The starting design is a helical minibinder of 74 residues, set against a YbjN domain-containing protein from Anaerotruncus. All structures and binding effects here are computed predictions, not measurements.

Target sequence: MSKSYEAIKQYLDDQEWRYDYREEDEYFIMRMNMQSVDSCTCIIQLKENDDFTVYSIFPLKVAQDKLAAAAEYIARANYGLTIGNFELDFDDGELRYKATAPWKDTPVDPALIDRIVNIGFCMVDRYAPGLLSVLYGNVAPKEAIDKIENSED

Starting design: QTAAEALAEAQELFREFQQQPEAYYQIFMERFGEFFGGMTKEEFKGMIQFIYENNPPLHRQLMRPLRRKVRERQ

Backbone model:
């Protein structure tokens, strides 16, 4: 098993996360509790050269008639982000946050793993209320983003 | 969780909501009211009904934390 596998496994065990490992496809999968909705799915996908990608998957599929509004919403959310971005699959409506750690030739650092895992979870949780308002509250994507990004709470 | 168990949970969550929609509305507006503007209680009830009928996974995801908070205040 790779250096990233051992480091990520150790990190998850030390944090007492409940997870499964899918050996055939080489990823860790777990459910992360959120404040906005109940939970999201977190996937830690092992990549070549000890890189890894964390997907934090929003717990809903965007309906076909709402794809354009959701796409505008995440395009506005993504603009200016430093680490990672939201993605939308127009074929099945899956919406997720993706962040990749290029780890080749660097020392193993559990703080990096922790940061990448938490960024995705936190971004999904932060943007979920605005997304729900766009999908179910007839709120324009720009208005929803402005409320999140201009909030002083 | 099986499909039958998930359906039963969604039905129970919706039934509990129907027994005290005012309590759920209050919690929802505390959490989401800034984003949903001046959503009335009747609009909220209609939205929850629509989600229940058309997106049971989302219904469960939204209603579980609301139910927890409602139960805490009782």
């Amino acid at each position: 098993m790779s250096k990233s596998y051992e480091a990520i496994k150790q990190y998850l065990d030390d944090q007492e996360w409940r997870y499964d490992y899918r050996e055939e496809d080489e990823y860790f999968i777990m459910r992360m509790n959120m404040q906005s909705v109940d939970s999201c799915t977190c996937i830690i996908q092992l990549k070549e050269n000890d890189d890894f990608t964390v997907y934090s998957i929003f717990p809903l599929k965007v309906a076909q008639d709402k794809l354009a509004a959701a796409a505008e919403y995440i395009a506005r959310a993504n603009y200016g982000l430093t680490i990672g971005n939201f993605e939308l699959d127009f074929d099945d409506g899956e919406l997720r946050y993706k962040a990749t750690a290029p780890w080749k030739d660097t020392p193993v650092d559990p703080a990096l793993i922790d940061r990448i895992v938490n960024i995705g979870f936190c971004m999904v949780d932060r943007y979920a209320p605005g997304l729900l308002s766009v999908l179910y509250g007839n709120v324009a994507p720009k208005e929803a983003i402005d409320k999140i990004e201009n909030s002083e709470d | 969780q099986t499909a039958a168990e998930a359906l039963a949970e969604a039905q129970e969550l919706f039934r509990e909501f129907q027994q005290q929609p005012e309590a759920y509305y209050q919690i929802f507006m505390e959490r989401f009211g800034e984003f949903f503007g001046g959503m009335t209680k009747e609009e909220f009830k209609g939205m929850i009904q629509f989600i229940y009928e058309n997106n049971p996974p989302l219904h469960r995801q939204l209603m579980r934390p609301l139910r927890r908070k409602v139960r805490e205040r009782q």

The binder's second helix lays F32, F35 and F36 across a target surface that includes P129, G130 and L132. Its third helix gathers M47, F50 and I51 around target Y136. The fourth runs along target loops, placing L58 against target L60, and Q61, R64, P65 and R68 around target D38. Each mutant is made from the template, the best design so far.

## Mutant 1: N55→D

Binder N55, in the loop before helix 4, hydrogen-bonds to target Y136. The model suggests that N55→D leaves affinity far higher than before, and this becomes the template. Yet the aspartate only grazes target L60, K61 and Y136. Elsewhere, binder E34 gains a hydrogen bond to target S151. Attraction to the lysine might help, but these contacts do not explain so large a gain.

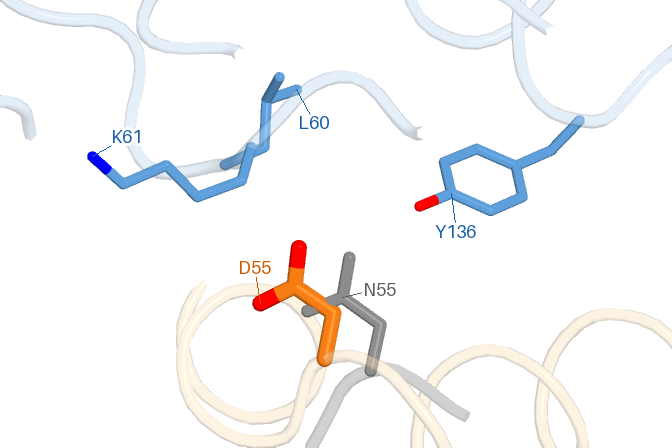
N55→D beside target L60, K61 and Y136, with the old side chain gray, the new one orange and target residues blue. Only one of the repeated predictions is pictured each time, with dashes for its possible hydrogen bonds; the description keeps to bonds found in a majority of the models.

## Mutant 2: M47→I + I51→F + R68→Y

Binder M47 and I51 rest against target Y136, while R68 forms a salt bridge with target D38. This variant is likely to bind far less avidly than the template and is dropped. I47 and Y68 find no lasting partner, F51 merely brushes Y136, and binder F50 loses that ring too. Disrupted packing and the missing charge pair are both plausible causes.

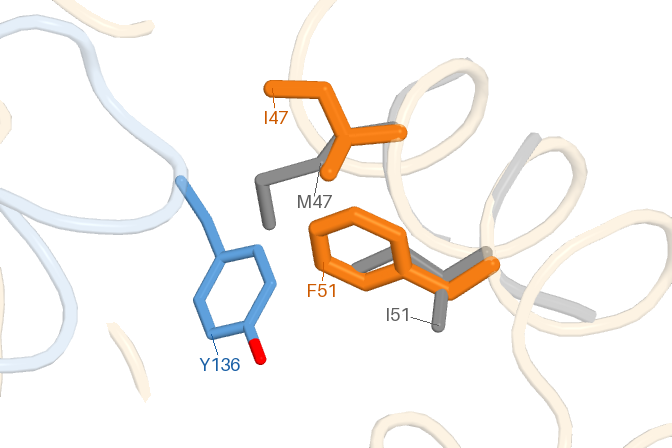
I51→F and M47→I near target Y136, with the old binder laid onto the new pose.

## Mutant 3: G37→P

Binder G37 lies in the loop after helix 2, with no regular target contact. G37→P is predicted to leave affinity about as it is, so glycine stays. The proline just reaches target E143 and K147. The loop apparently tolerates a stiffer residue without profiting from it.

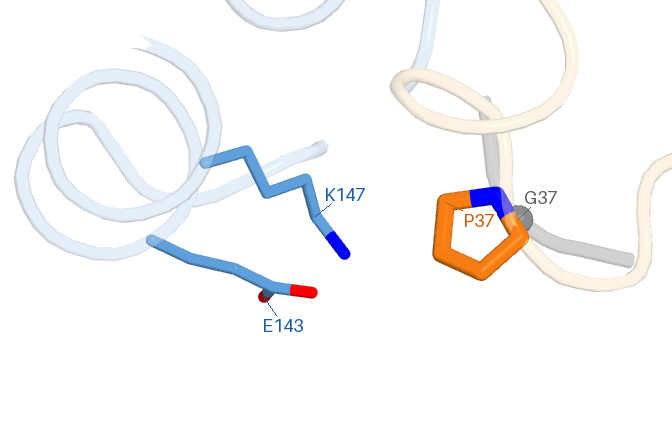
G37→P with target E143 and K147.

## Mutant 4: Q61→A

Binder Q61, on helix 4, hydrogen-bonds to target D38 and S39 and nestles against both, as well as P59. Should Q61→A be adopted, the target is expected to be held more weakly, so the template stands. Alanine keeps the backbone-to-backbone bond with D38 and the packing against P59. It cannot supply glutamine's side-chain hydrogen bonds, which probably accounts for the cost.

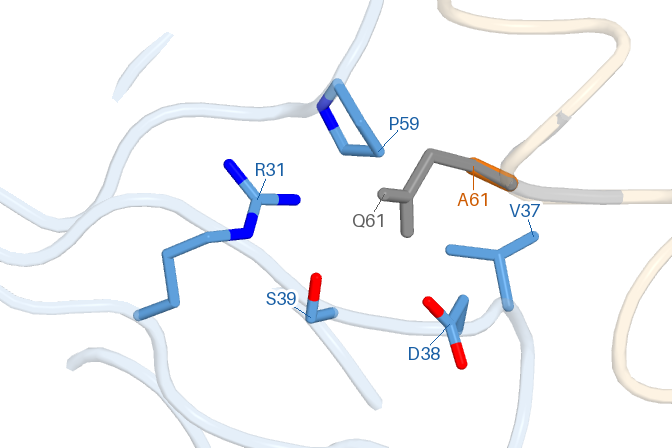
Q61→A among target R31, V37, D38, S39 and P59.

## Mutant 5: F17→L + P57→Q + Q61→A

Binder F17 (helix 1) and P57 (helix 4) make no sustained target contact, while Q61 bonds to target D38 and S39. The model suggests that the combination raises affinity, and all three changes enter the template. Q57 now leans on target P59, L17 stays off the interface, and A61 behaves as before. Since Q61→A alone is unfavorable, one or both companions presumably outweigh it. Replacing proline may let helix 4 settle differently, but neither companion is tested alone.

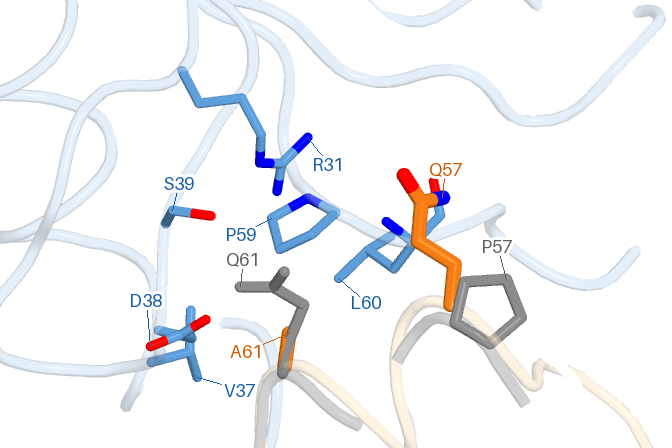
Q61→A and P57→Q near target D38, S39, P59 and L60.

## Mutant 6: L58→I

Binder L58 fits against target L60, L132 and Y136, and its backbone bonds to that of target P59. The L58→I variant is likely to bind far less avidly than the template, so leucine stays. Isoleucine loses L132 and the backbone bond, and binder D55, Q57 and A61 also give up contacts. Although the two residues are isomers, isoleucine branches closer to the backbone, which may push this stretch out of place.

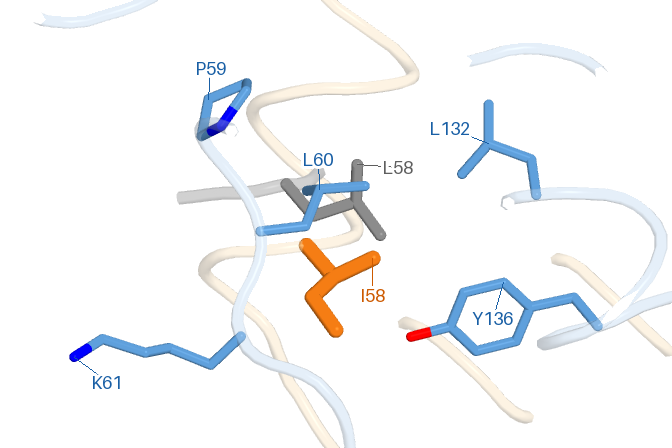
L58→I with target P59, L60, K61, L132 and Y136.

## Mutant 7: F32→H

Binder F32, on helix 2, sits against target P129. F32→H is predicted to weaken affinity greatly and is discarded. The mutant cannot be placed reliably on the target, so its contacts are unknown. A polar imidazole is probably a poor partner for proline's nonpolar ring.

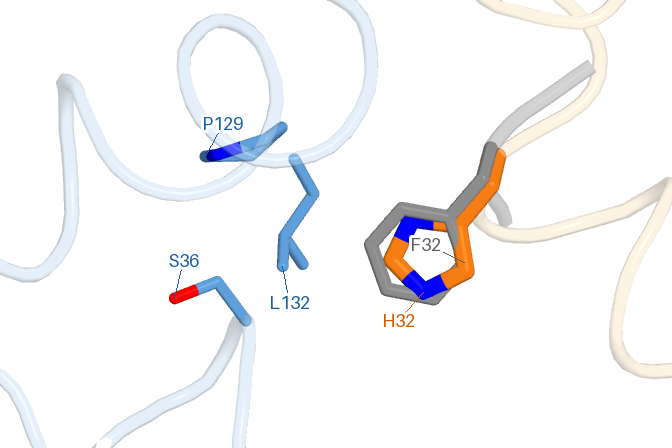
F32→H with target S36, P129 and L132.

## Mutant 8: Q11→E + F32→I + D55→N

Binder Q11, on helix 1, is off the interface. F32 covers target P129, and D55 in this template hydrogen-bonds to the backbone of target K61. Should these changes be adopted, the target is expected to be held far more weakly, and none is kept. No trustworthy arrangement of the complex emerges. Undoing the favorable change at 55 and removing the ring at 32 are both suspects, which this mutant cannot separate.

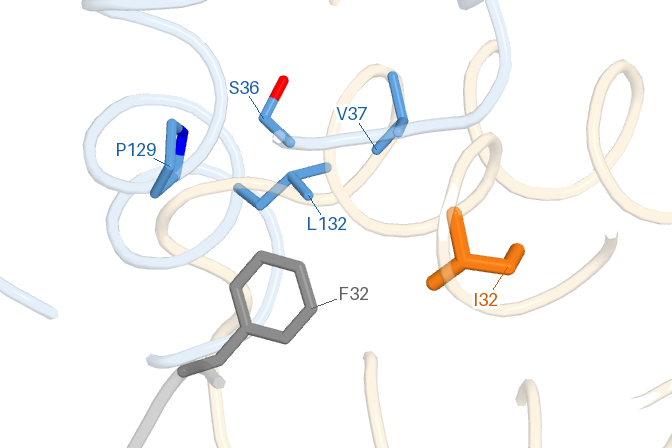
F32→I near target S36, V37, P129 and L132, with the mutant laid onto the earlier design's pose.

## Mutant 9: P65→V

Binder P65, within helix 4, touches target V37 and D38. The model suggests that P65→V leaves affinity about where it was, and the template is unchanged. Valine retains V37 but not D38, while binder F32 picks up target S36 and binder D55 meets target L60. A compact nonpolar replacement seems to be an even trade.

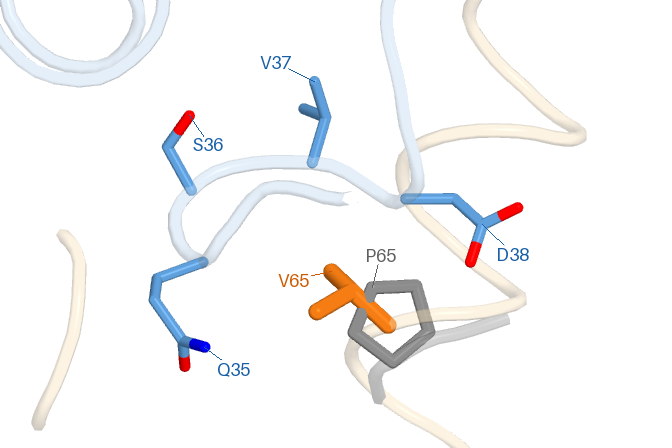
P65→V beside target Q35, S36, V37 and D38.

## Mutant 10: R31→H + F32→L + D55→Q

Binder R31 (helix 2) and D55 hydrogen-bond to the target backbone at Q35 and K61 respectively, and F32 lies on target P129. This variant is likely to bind about as well as the template and is not carried forward. H31 bonds to the backbone of target S36 instead, L32 still covers P129, and Q55 keeps the K61 bond. Each replacement appears to do a similar job, so position 32 may not need an aromatic ring.

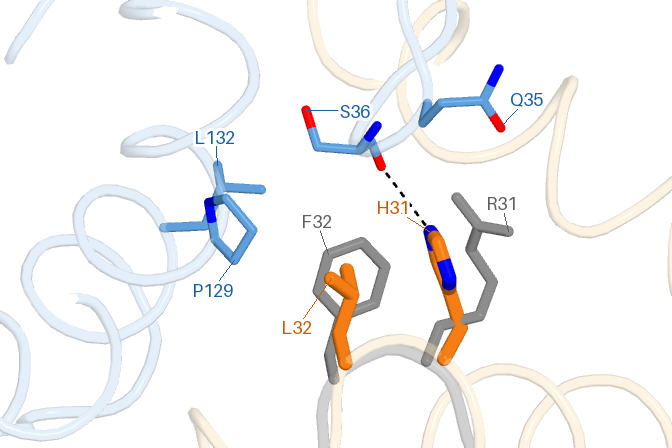
F32→L and R31→H with target Q35, S36, P129 and L132.

## Mutant 11: A10→N

Binder A10 lies on helix 1 and has no stable contact with the target. A10→N is predicted to improve affinity, and it joins the template. The asparagine does not engage the target either, so the contacts offer no explanation. An indirect effect on the binder's fold is possible.

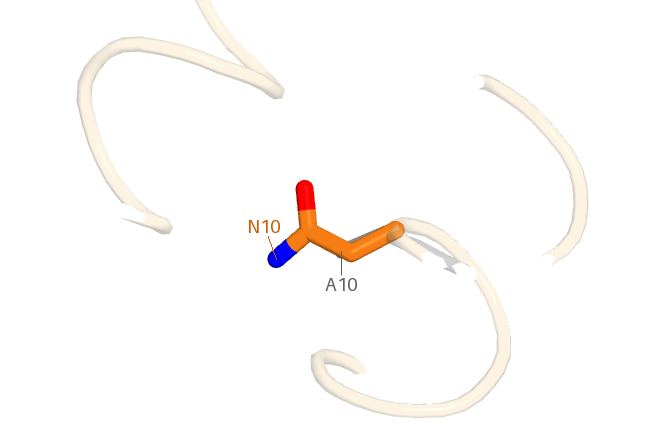
A10→N, with no target residue close enough to draw.

## Mutant 12: D55→Q

Binder D55 now rests on target L60 as well as bonding to the backbone of target K61. Should D55→Q be adopted, the target is expected to be held about equally tightly, so aspartate remains. Glutamine preserves the hydrogen bond but not the L60 packing, and binder A61 gains contact with target V37. Because a neutral residue serves, charge alone is unlikely to explain aspartate's advantage over asparagine.

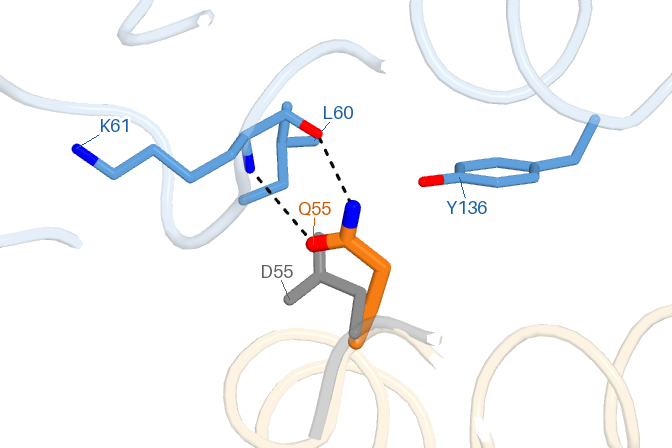
D55→Q beside target L60, K61 and Y136.

## Mutant 13: R31→H + A61→N + P65→F

Binder R31 bonds to the target backbone at Q35 and S36. A61 shares a backbone bond with target D38 and touches P59, while binder P65 meets target V37 and D38. The model suggests that these changes leave affinity far lower, and they are set aside. F65 spreads across target Q35 through D38, but H31 disengages and N61 trades the D38 bond for one to the P59 backbone. Extra bulk on helix 4 may displace it from this loop, though no single change can be blamed.

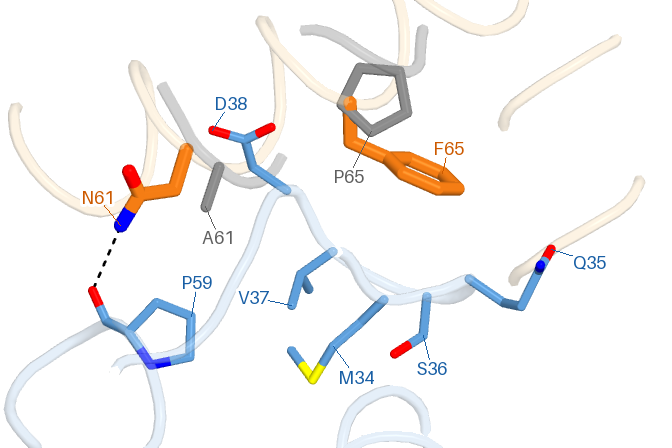
P65→F and A61→N with target M34 through D38 and P59.

## Mutant 14: I51→N

Binder I51, on helix 3, presses against target Y136. The I51→N variant is likely to bind far less avidly than the template and is rejected. Asparagine has no steady hold on the tyrosine. Contacts on helix 2 also shift, with target L132 passing from binder F36 to F32. A polar amide probably cannot replace the hydrocarbon surface against the ring.

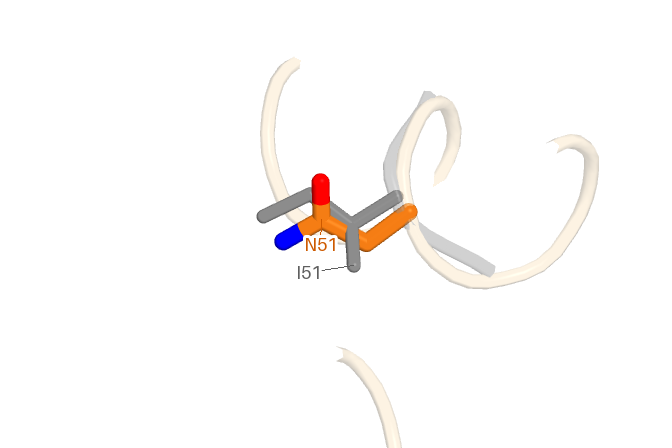
I51→N, with the old binder laid onto the new pose and no target residue near enough to draw.

## Mutant 15: I51→T

The same isoleucine against target Y136 now gives way to threonine, which shares its branching pattern. I51→T is predicted to weaken affinity sharply, so isoleucine stays. Threonine also loses the tyrosine, and helix 2 rearranges its contacts similarly. Branching alone seems insufficient, and the site probably needs isoleucine's reach and nonpolar character.

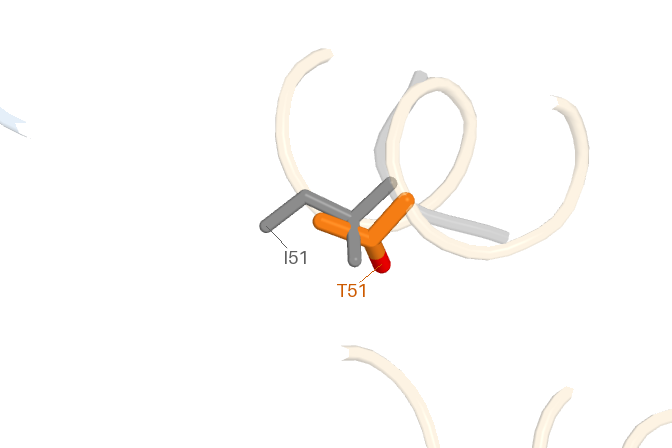
I51→T, with the old binder laid onto the new pose and no target residue within drawing range.

## Mutant 16: F32→I

Binder F32, the partner of target P129, now becomes isoleucine with no accompanying change. Should F32→I be adopted, the target is expected to be held far more weakly, so the template stands. Again no dependable placement is found, and this change alone could account for mutant 8. With leucine tolerated in mutant 10 and histidine unfavorable, both shape and nonpolar character appear to matter.

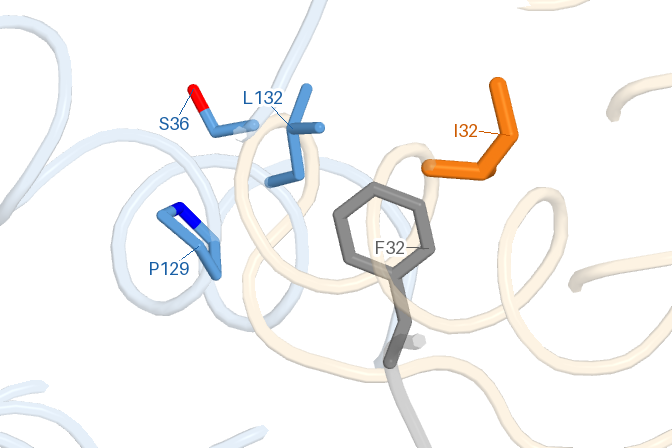
F32→I near target S36, P129 and L132, with the mutant laid onto the earlier design's pose.

## The best design and what the target wants

Mutant 11 ranks best overall, carrying A10→N + F17→L + N55→D + P57→Q + Q61→A. Its interface is modelled with confidence, and it is predicted to bind far better than the start.

Final design: QTAAEALAENQELFRELQQQPEAYYQIFMERFGEFFGGMTKEEFKGMIQFIYENDPQLHRALMRPLRRKVRERQ

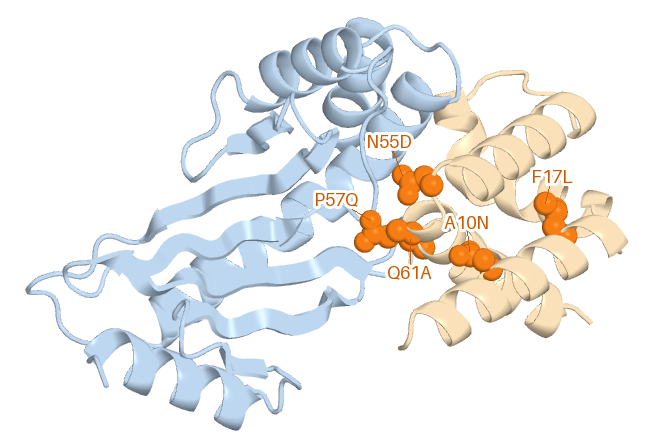
The final complex, with the target pale blue, the binder pale orange and side chains that differ from the start as orange spheres.

The predictions favor a closely fitted nonpolar surface over target P129, L132 and Y136. On the binder, that means phenylalanine or perhaps leucine at 32, isoleucine at 51 and leucine at 58. F35, F36, M47 and F50 complete this surface, though none is tested alone.

Along the target loops, they favor aspartate or glutamine at binder position 55, bonding to the backbone of target K61. The best design also keeps backbone bonds from positions 58 and 61 to target P59 and D38, and salt bridges from R64 and R68 to that same aspartate. Proline or valine suits position 65. At 61, glutamine outranks alanine in the only direct comparison, even though the best design carries alanine.

The changes to avoid, by these predictions, are histidine or isoleucine at 32, small polar residues at 51, asparagine at 55 and isoleucine at 58. Combinations that add bulk at 51, or at 61 and 65, also fare poorly.